The target is a DUF7718 domain-containing protein from Chloroflexota.

Target sequence: MSETQFIVYLDEAQRNRYRHWHIWRFGEITGFLIQYEAFINEQWYPVVRYDATHGQPHRDVLHPDGSQSKEMYSYYNNAEVVTIGKQDIFRNWQQYRASFEREMER

Starting nanobody, numbered sequentially along the chain: QVQLQESGGGLVQAGGSLRLSCAASGRTDLIYLMGWYRQAPGKERELVATIYYGGSTKYADSVRGRFTIARDNAKNTVYLQMNSLNPEDTAVYYCNANSLSDEGEGPEEYWGQGTQVTVSS

Here is the predicted structure of the unmutated complex.
């Protein structure tokens, strides 16, 4: 069993970051969490999360009001969803941030 | 794995301009940071400029206002436009990239082979 976790900043101002965690057992990923986090108004907010907390990998889009929108990746294994999630966050975090900030203005 | 190939170096008169290019190949889809470093004979390698995938930049004080870094994400290529060159800019210029690693490892750093820039007075 091995466990990996790290954070990478996505911009020079360090107001956007990628969080990564996974557990490796018996030649496969048995648990993971990867997440885009935004620094807004002096605190960090989780905005997009990929994980397998309930046995099936999925994406959560987190909203400022505490609600979340869930998309299941039931036909994918954990390693595939980690790859999909990395690419989604890397390419789209600016759009996710903009939507989250827009929702906060209410 | 990422490979970096620099081009555009050479000999130029003081006051002249050069444009360096660095093309990344291999697993390029997760390169979050690219940049240029330089090393003059007898000196430590130093930062010149960096640029994030999203476009935010950083420059060394010695090149600010004279050099511009730019990135073409579709081509996985970073450019360094060097204007108003002086003999103190003479160095080997190295491309650098940082990528999100495959599972089991943290972020990974890659270096090019370097390209010589020589500025004559």

All structures here are computed rather than measured, so every effect on binding is a prediction.

## Variant 1

Consider Leu30Thr/Leu100Thr, which is predicted to hurt binding severely. In the parent, Leu30 of CDR1 rests against Lys86, Gln87 and Phe90 on a target helix, while Leu100 of CDR3 covers the target's strand residues Val8 and Tyr18. The variant cannot be placed reliably on the target. Threonine is shorter and more polar, so lost hydrophobic contact is a likely cause, at either site or both. The starting design remains the parent.

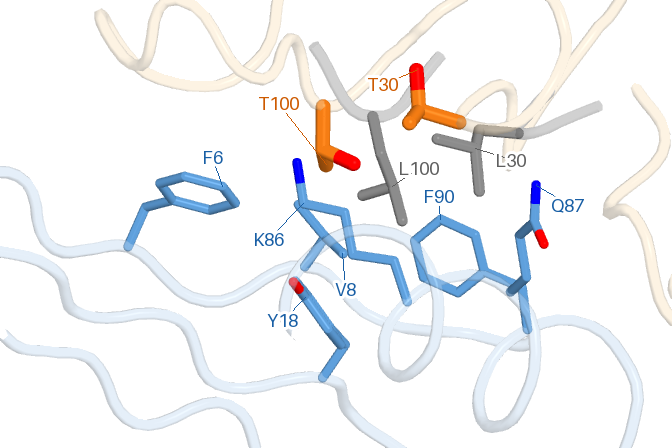
Leu30Thr/Leu100Thr near target Phe6, Val8, Tyr18, Lys86, Gln87 and Phe90, with old side chains gray, new ones orange and target residues blue. In every panel, a dashed line is a polar contact in that particular model; some don't hold up in repeat predictions, and the text doesn't count them.

## Variant 2

For Lys58Gly/Glu103Leu, predicted affinity is essentially flat. Removing the CDR2 lysine leaves only a faint contact with target Glu12, and binder Leu30 loses target Gln87. In CDR3, Leu103 keeps the glutamate's contact with target Trp24 and also reaches Ile29 and Ala79. The added hydrophobic contact may offset the losses, or neither site may matter much. The pair is not kept.

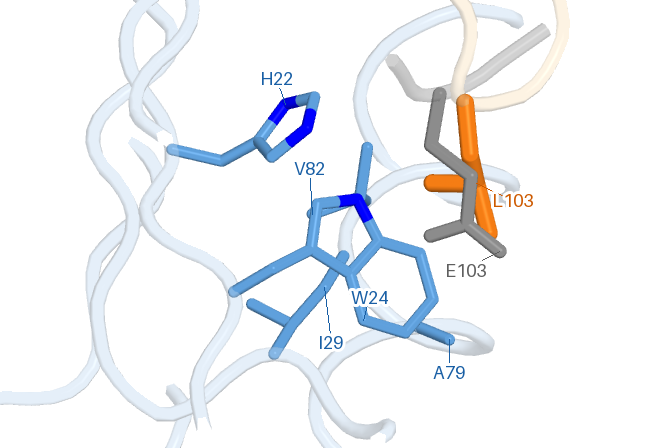
Glu103Leu with target His22, Trp24, Ile29, Ala79 and Val82.

## Variant 3

Ser56Val amounts to a large loss for predicted binding. The parent's CDR2 serine hydrogen-bonds to the backbone of Glu12 in a target loop, whereas the variant has no dependable binding mode. Valine lacks the hydroxyl and adds bulk, which suggests that this site needs a small polar group. Ser56 stays.

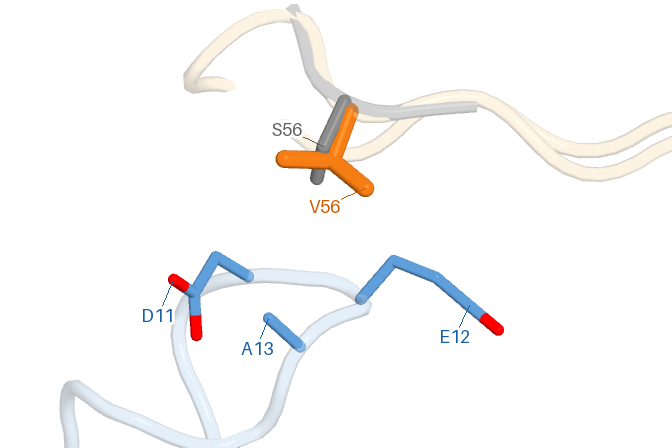
Ser56Val, laid onto the parent's pose, beside target Asp11, Glu12 and Ala13.

## Variant 4

With Leu100Met installed, the nanobody is expected to be an inferior binder. Methionine keeps target Tyr18 and reaches Phe90, but gives up Val8. Since both side chains are hydrophobic, the branched shape of leucine probably suits this space between strands and helix better than a flexible, linear chain. Leucine is retained.

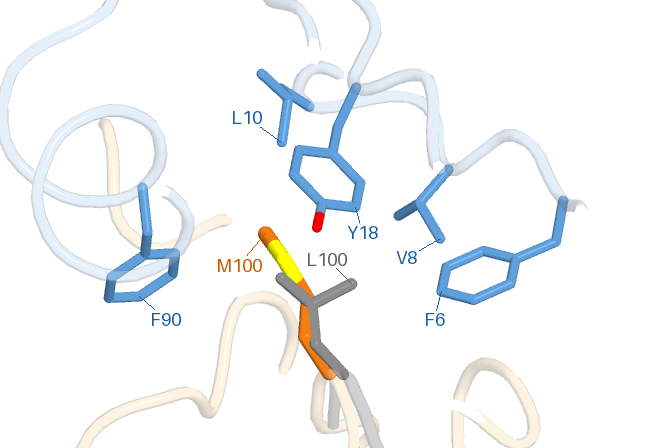
Leu100Met among target Phe6, Val8, Leu10, Tyr18 and Phe90.

## Variant 5

Within the binder, the Gly104Ala change increases predicted affinity. This CDR3 position only grazes the target's strand residues Thr4 and His22, both before and after, although binder Leu100 gains contact with target Phe6. The local contacts do little to explain the gain. Alanine restricts the backbone more than glycine and may steady the loop. This variant becomes the parent.

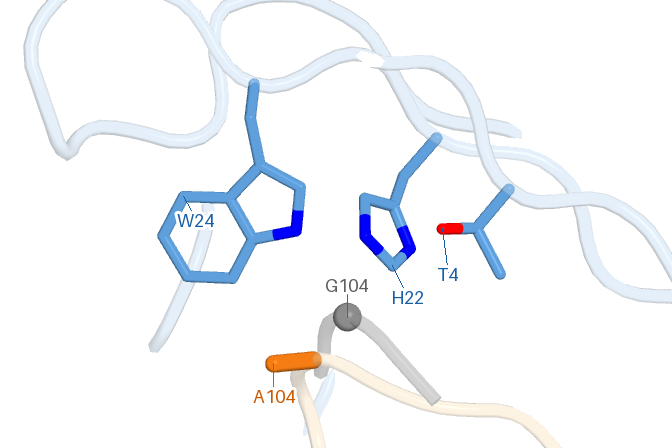
Gly104Ala near target Thr4, His22 and Trp24.

## Variant 6

The mutation here is Leu100Phe, and it is predicted to weaken binding. In the current parent, Leu100 lies against target Phe6 and Tyr18, and its backbone hydrogen-bonds to Lys86. Phenylalanine keeps both aromatic partners and contacts Lys86 and Phe90, but lacks that bond. Binder Asp102 gains a hydrogen bond to target Thr83 and a salt bridge to Lys86. However, binder Asp29 and Leu30 both lose target Gln87, and binder Pro107 loses target Val8. The larger ring may disturb the seating of its neighbors, and it is not adopted.

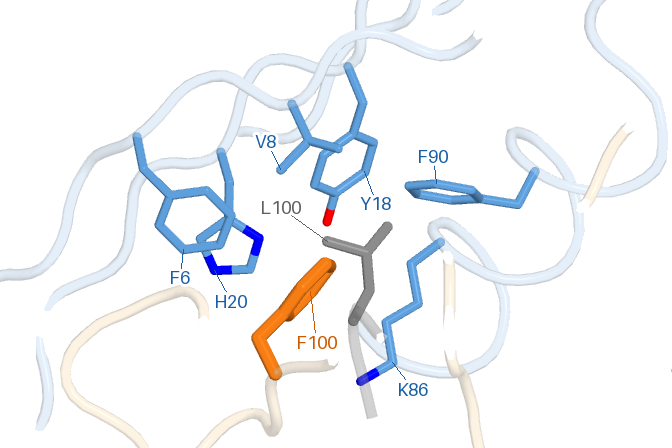
Leu100Phe with target Phe6, Val8, Tyr18, His20, Lys86 and Phe90.

## Variant 7

For Tyr52Asp, predicted affinity is sharply down. The parent's CDR2 tyrosine spans the target loop of Leu10, Asp11 and Glu12, and with aspartate no convincing complex emerges. The mutation removes a broad surface and introduces negative charge near two acidic target residues, both plausible penalties. Tyr52 stays.

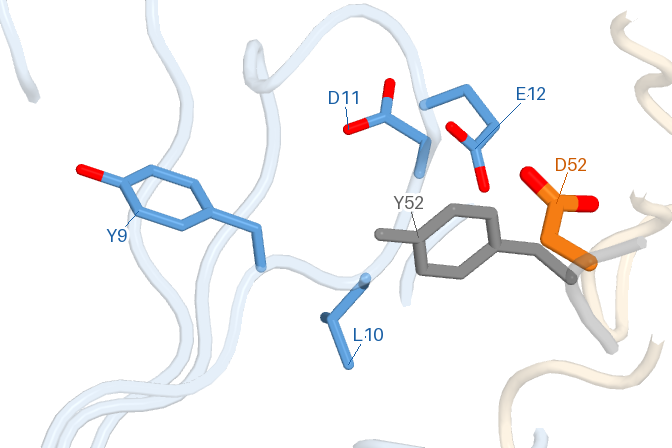
Tyr52Asp beside target Tyr9, Leu10, Asp11 and Glu12.

## Variant 8

On balance, Tyr53Ser/Leu100Asp is a loss for predicted binding. In CDR2, Ser53 still touches target Phe90, as the tyrosine does. Asp100 keeps target Phe6, hydrogen-bonds to Tyr18 and forms a salt bridge with Lys86 in place of the backbone bond. Binder Leu30 loses target Gln87, and binder Pro107 loses target Val8. The new polar bonds may not repay the cost of putting a charge among hydrophobic residues, though the smaller residue at 53 could also contribute. The parent is unchanged.

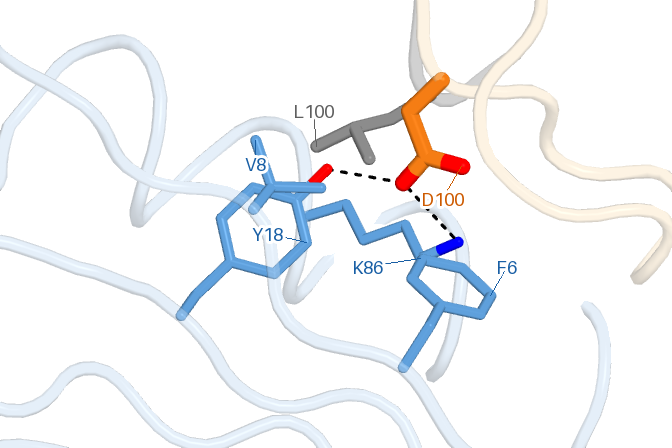
Leu100Asp with target Phe6, Val8, Tyr18 and Lys86.

## Variant 9

With Gly54Ala installed, the nanobody is expected to be a superior binder. The CDR2 glycine merely brushes Gln94 on the target helix, whereas alanine sits against neighboring Trp93. Its methyl group probably fills a small gap beside the indole ring, adding nonpolar contact with little bulk. Ala54 joins Ala104 in the parent.

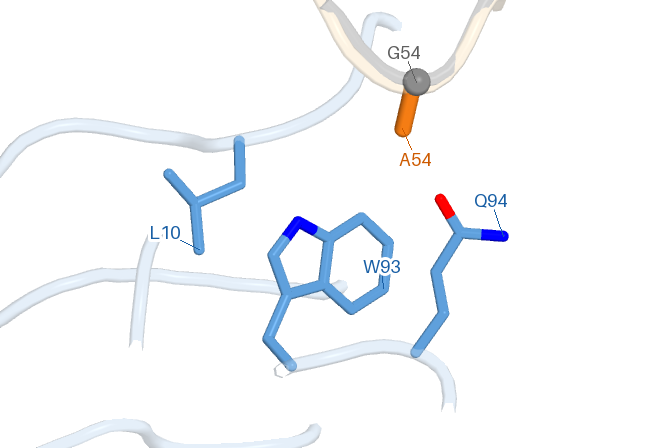
Gly54Ala with target Leu10, Trp93 and Gln94.

## Variant 10

Within CDR2, the Tyr53Ile/Thr57Tyr change raises predicted affinity. Ile53 keeps target Phe90 and adds Leu10, linking the helix to the loop, while position 57 only skims target Glu12 with either residue. Binder Ala54 gains a backbone-to-backbone hydrogen bond with target Leu10 and contact with Asp11, and binder Leu100 settles against target Lys86. Binder Leu30 loses target Gln87, and binder Lys58 loses target Glu12. A compact residue at 53 may let CDR2 approach the loop more closely, but the two mutations are not separated. Both are carried forward.

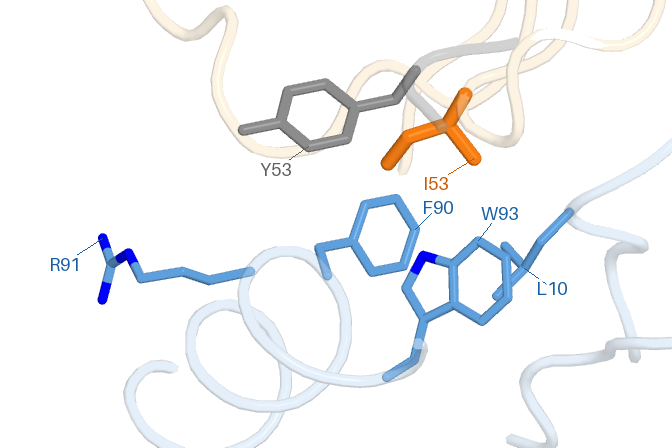
Tyr53Ile with target Leu10, Phe90, Arg91 and Trp93.

## Variant 11

Consider the reversion Ala104Gly, which is predicted to hurt binding greatly. In the current parent, Ala104 lies against target His22, and its backbone hydrogen-bonds to both Thr4 and His22. Glycine holds no lasting target contact, although binder Glu105 picks up a hydrogen bond to target Thr4. Glycine could in principle make the same backbone bonds, so their loss supports the idea that alanine holds CDR3 in a suitable shape. Ala104 is retained.

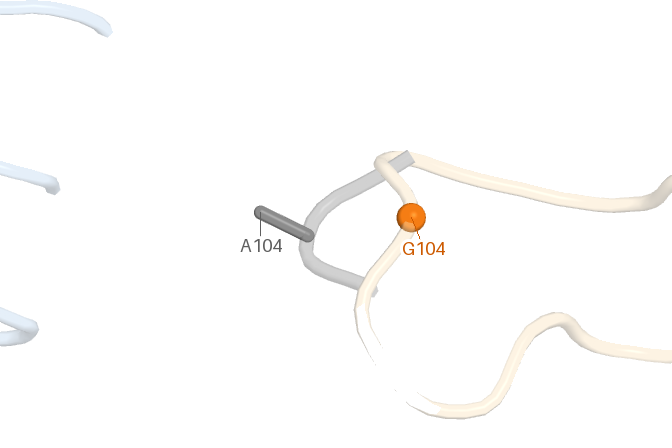
Ala104Gly, with the parent laid onto the new pose and no target residue close enough to be drawn.

## Variant 12

For Ile53Phe/Tyr57Glu, predicted affinity is down. Phe53 contacts target Phe90 and Arg91 but leaves Leu10, and position 57 remains marginal to target Glu12. Binder Ala54 loses its bond to target Leu10 and its contact with Asp11, and binder Leu100 loses target Phe90. In return, the backbone of binder Asp29 bonds to target Arg91, and binder Lys58 regains target Glu12. An aromatic ring at 53 may hold CDR2 away from the loop, and Glu57 may be repelled by the loop's acidic residues. Neither mutation is kept.

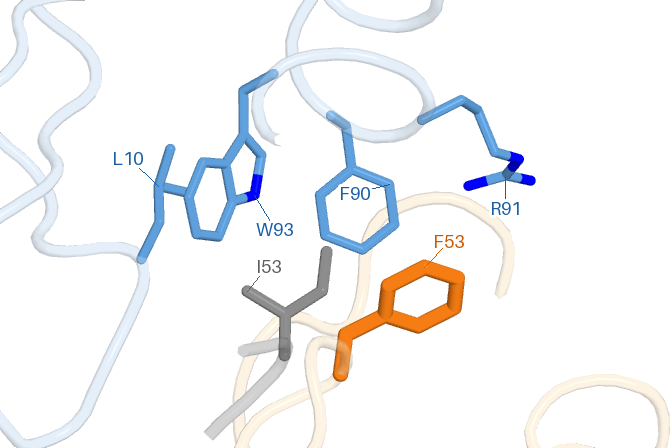
Ile53Phe with target Leu10, Phe90, Arg91 and Trp93.

## Variant 13

Taken together, Leu30Phe/Glu105Pro is about neutral for predicted binding. Phe30 keeps the leucine's contacts with target Lys86 and Phe90 and adds Gln87. In CDR3, Glu105 only grazes target Phe6, whereas Pro105 makes a backbone hydrogen bond to Thr4. Binder Asp102 also forms a salt bridge with target Lys86. The helix face seems to accommodate a larger hydrophobic residue, but the extra contacts bring no clear benefit, and the parent stands.

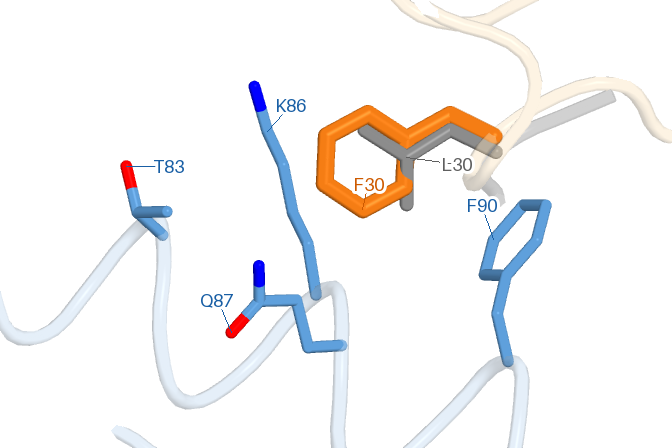
Leu30Phe with target Thr83, Lys86, Gln87 and Phe90.

## Variant 14

With Asp29Val/Ala104Asn installed, the nanobody is expected to be a far poorer binder. No reliable pose is obtained. Valine cannot make the side-chain hydrogen bond from Asp29 in CDR1 to target Gln87. Asparagine may be too large where Ala104 brings the backbone close to target Thr4 and His22. Either mutation could be responsible, and both are discarded.

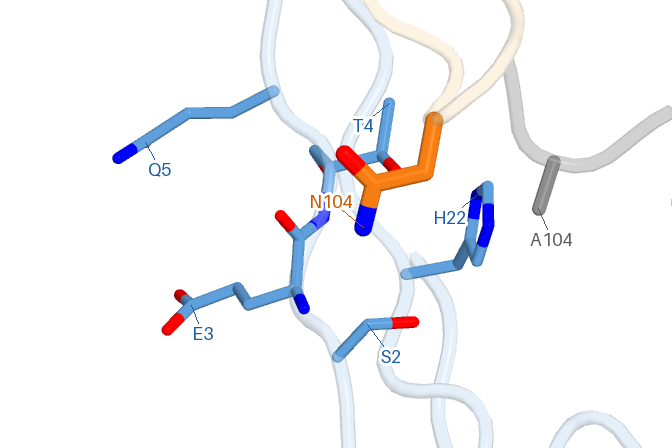
Ala104Asn, laid onto the parent's pose, near target Ser2, Glu3, Thr4, Gln5 and His22.

## Variant 15

Within the binder, the Tyr52Phe/Ile53Phe change greatly decreases predicted affinity. Phe52 still covers target Leu10, Asp11 and Glu12, while Phe53 keeps Phe90 but loses Leu10. Binder Ala54 again loses its bond to target Leu10 and its contact with Asp11. Binder Leu30 loses target Lys86, and binder Lys58 regains target Glu12. The same Ala54 losses in both Phe53 variants suggest that this ring is a poor fit. The steeper drop here may implicate the Tyr52 hydroxyl, although the contacts show no role for it. The parent is retained.

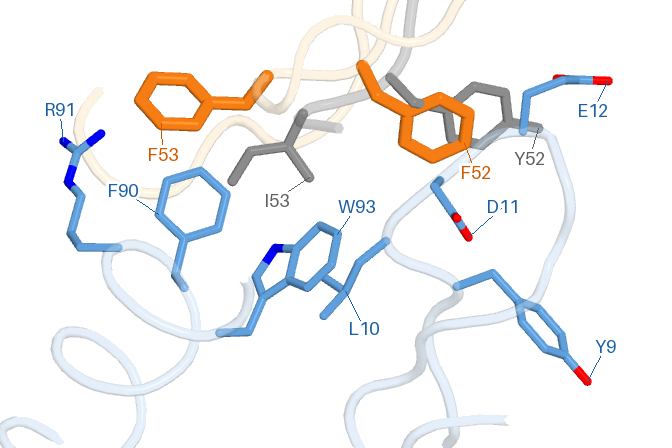
Tyr52Phe/Ile53Phe with target Tyr9, Leu10, Asp11, Glu12, Phe90, Arg91 and Trp93.

## Variant 16

The mutation here is Asp102Leu, and it is predicted to leave binding much the same. The CDR3 aspartate has only a glancing contact with target Lys86. Leu102 hydrogen-bonds to target Thr83 through its backbone, and binder Leu30 regains target Gln87. Tolerance of so different a side chain suggests that position 102 contributes little. The mutation is not adopted.

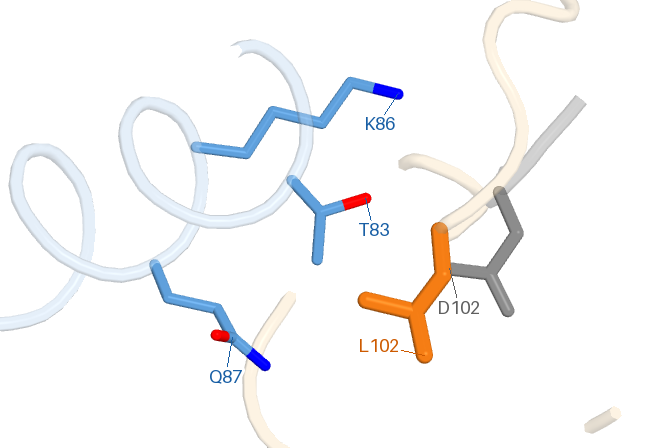
Asp102Leu with target Thr83, Lys86 and Gln87.

## Variant 17

For Ser56Asn, predicted affinity is steeply down. Asparagine touches target Glu12 but loses the serine's hydrogen bond to its backbone, and the nanobody shifts on the target. Polarity alone appears insufficient, probably because the longer amide cannot match the reach and geometry of the hydroxyl. Ser56 stays.

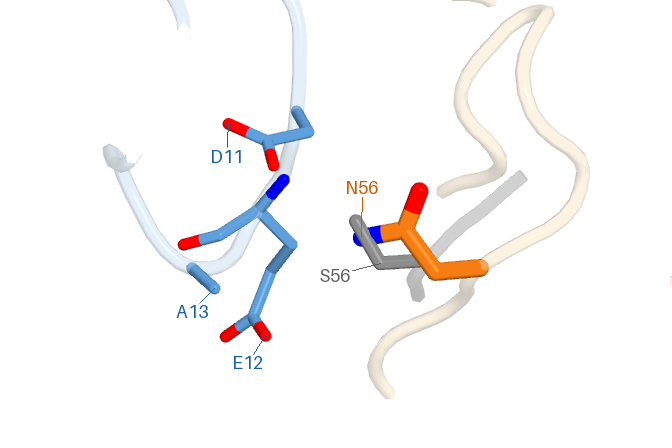
Ser56Asn beside target Asp11, Glu12 and Ala13.

## Variant 18

Ser56Leu represents a large loss for predicted binding. Leucine has no side-chain group to bond with the backbone of target Glu12, and the variant's placement is uncertain. Valine, asparagine and leucine are all larger than serine and all lack its hydroxyl, so crowding and the missing bond may both matter. The parent is unchanged.

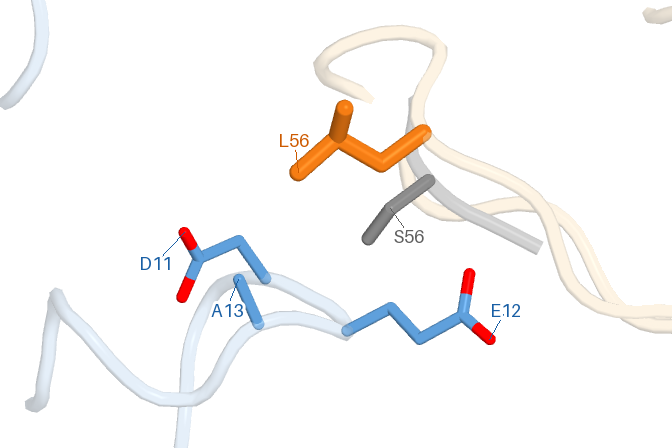
Ser56Leu beside target Asp11, Glu12 and Ala13.

## Variant 19

With Tyr32Glu/Gly106Ile installed, the nanobody is expected to be a much weaker binder. In the parent, Tyr32 of CDR1 bridges target Val8 and Phe90, while Gly106 of CDR3 passes lightly over target Thr4 and Phe6. The variant yields no trustworthy complex. Glutamate would put a charge on a hydrophobic patch, and isoleucine could crowd or distort CDR3, but their effects cannot be separated. Neither is kept.

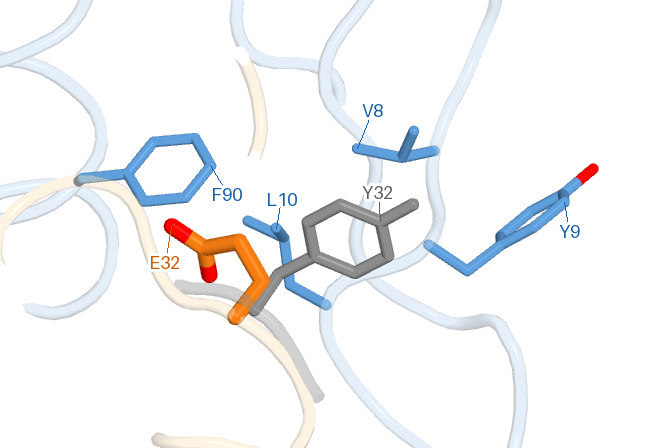
Tyr32Glu, laid onto the parent's pose, near target Val8, Tyr9, Leu10 and Phe90.

## Resulting design and target preferences

The best design is variant 10, which carries Tyr53Ile/Gly54Ala/Thr57Tyr/Gly104Ala and is predicted to bind far better than the start, with a confidently modeled interface.

Final sequence: QVQLQESGGGLVQAGGSLRLSCAASGRTDLIYLMGWYRQAPGKERELVATIYIAGSYKYADSVRGRFTIARDNAKNTVYLQMNSLNPEDTAVYYCNANSLSDEAEGPEEYWGQGTQVTVSS

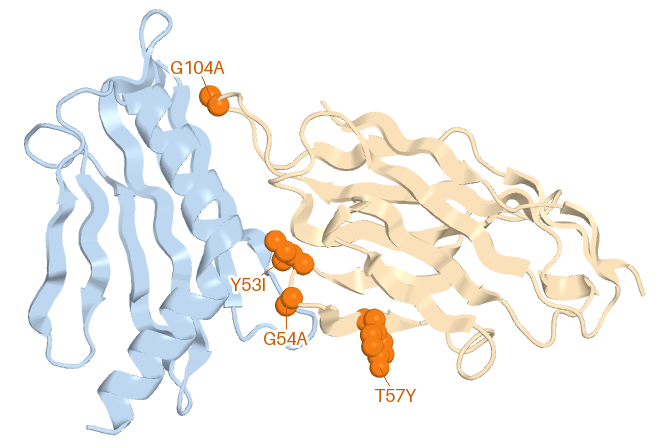
The whole final complex, with the target pale blue, the binder pale orange and side chains that differ from the start shown as orange spheres.

The predictions favor hydrophobic coverage of the target's strands and adjoining helix. Binder Leu100 is central, contacting target Phe6, Val8, Tyr18, Lys86 and Phe90, and leucine is preferred there to methionine or phenylalanine. Binder Leu30, Tyr32 and Pro107 extend this coverage, while Asp29 and the Ser101 backbone hydrogen-bond to target Gln87 and Lys86, respectively.

At the target loop from Leu10 to Glu12, the predictions favor a close CDR2 fit: tyrosine at 52, a branched aliphatic residue such as isoleucine at 53, and serine at 56 to bond with the target backbone. Alanine is preferred to glycine at binder positions 54 and 104, where it pairs a small contact (target Trp93 and His22, respectively) with backbone hydrogen bonds. Binder positions 58, 102, 103 and 105 appear more permissive.

The models argue against larger residues at 56, aspartate at 52 and glycine at 104. On the evidence of paired mutations only, they also disfavor phenylalanine at 53 and polar or charged replacements at 30, 32 and 100. Extra contacts alone do not reliably improve predicted binding, particularly when existing ones are lost to make them.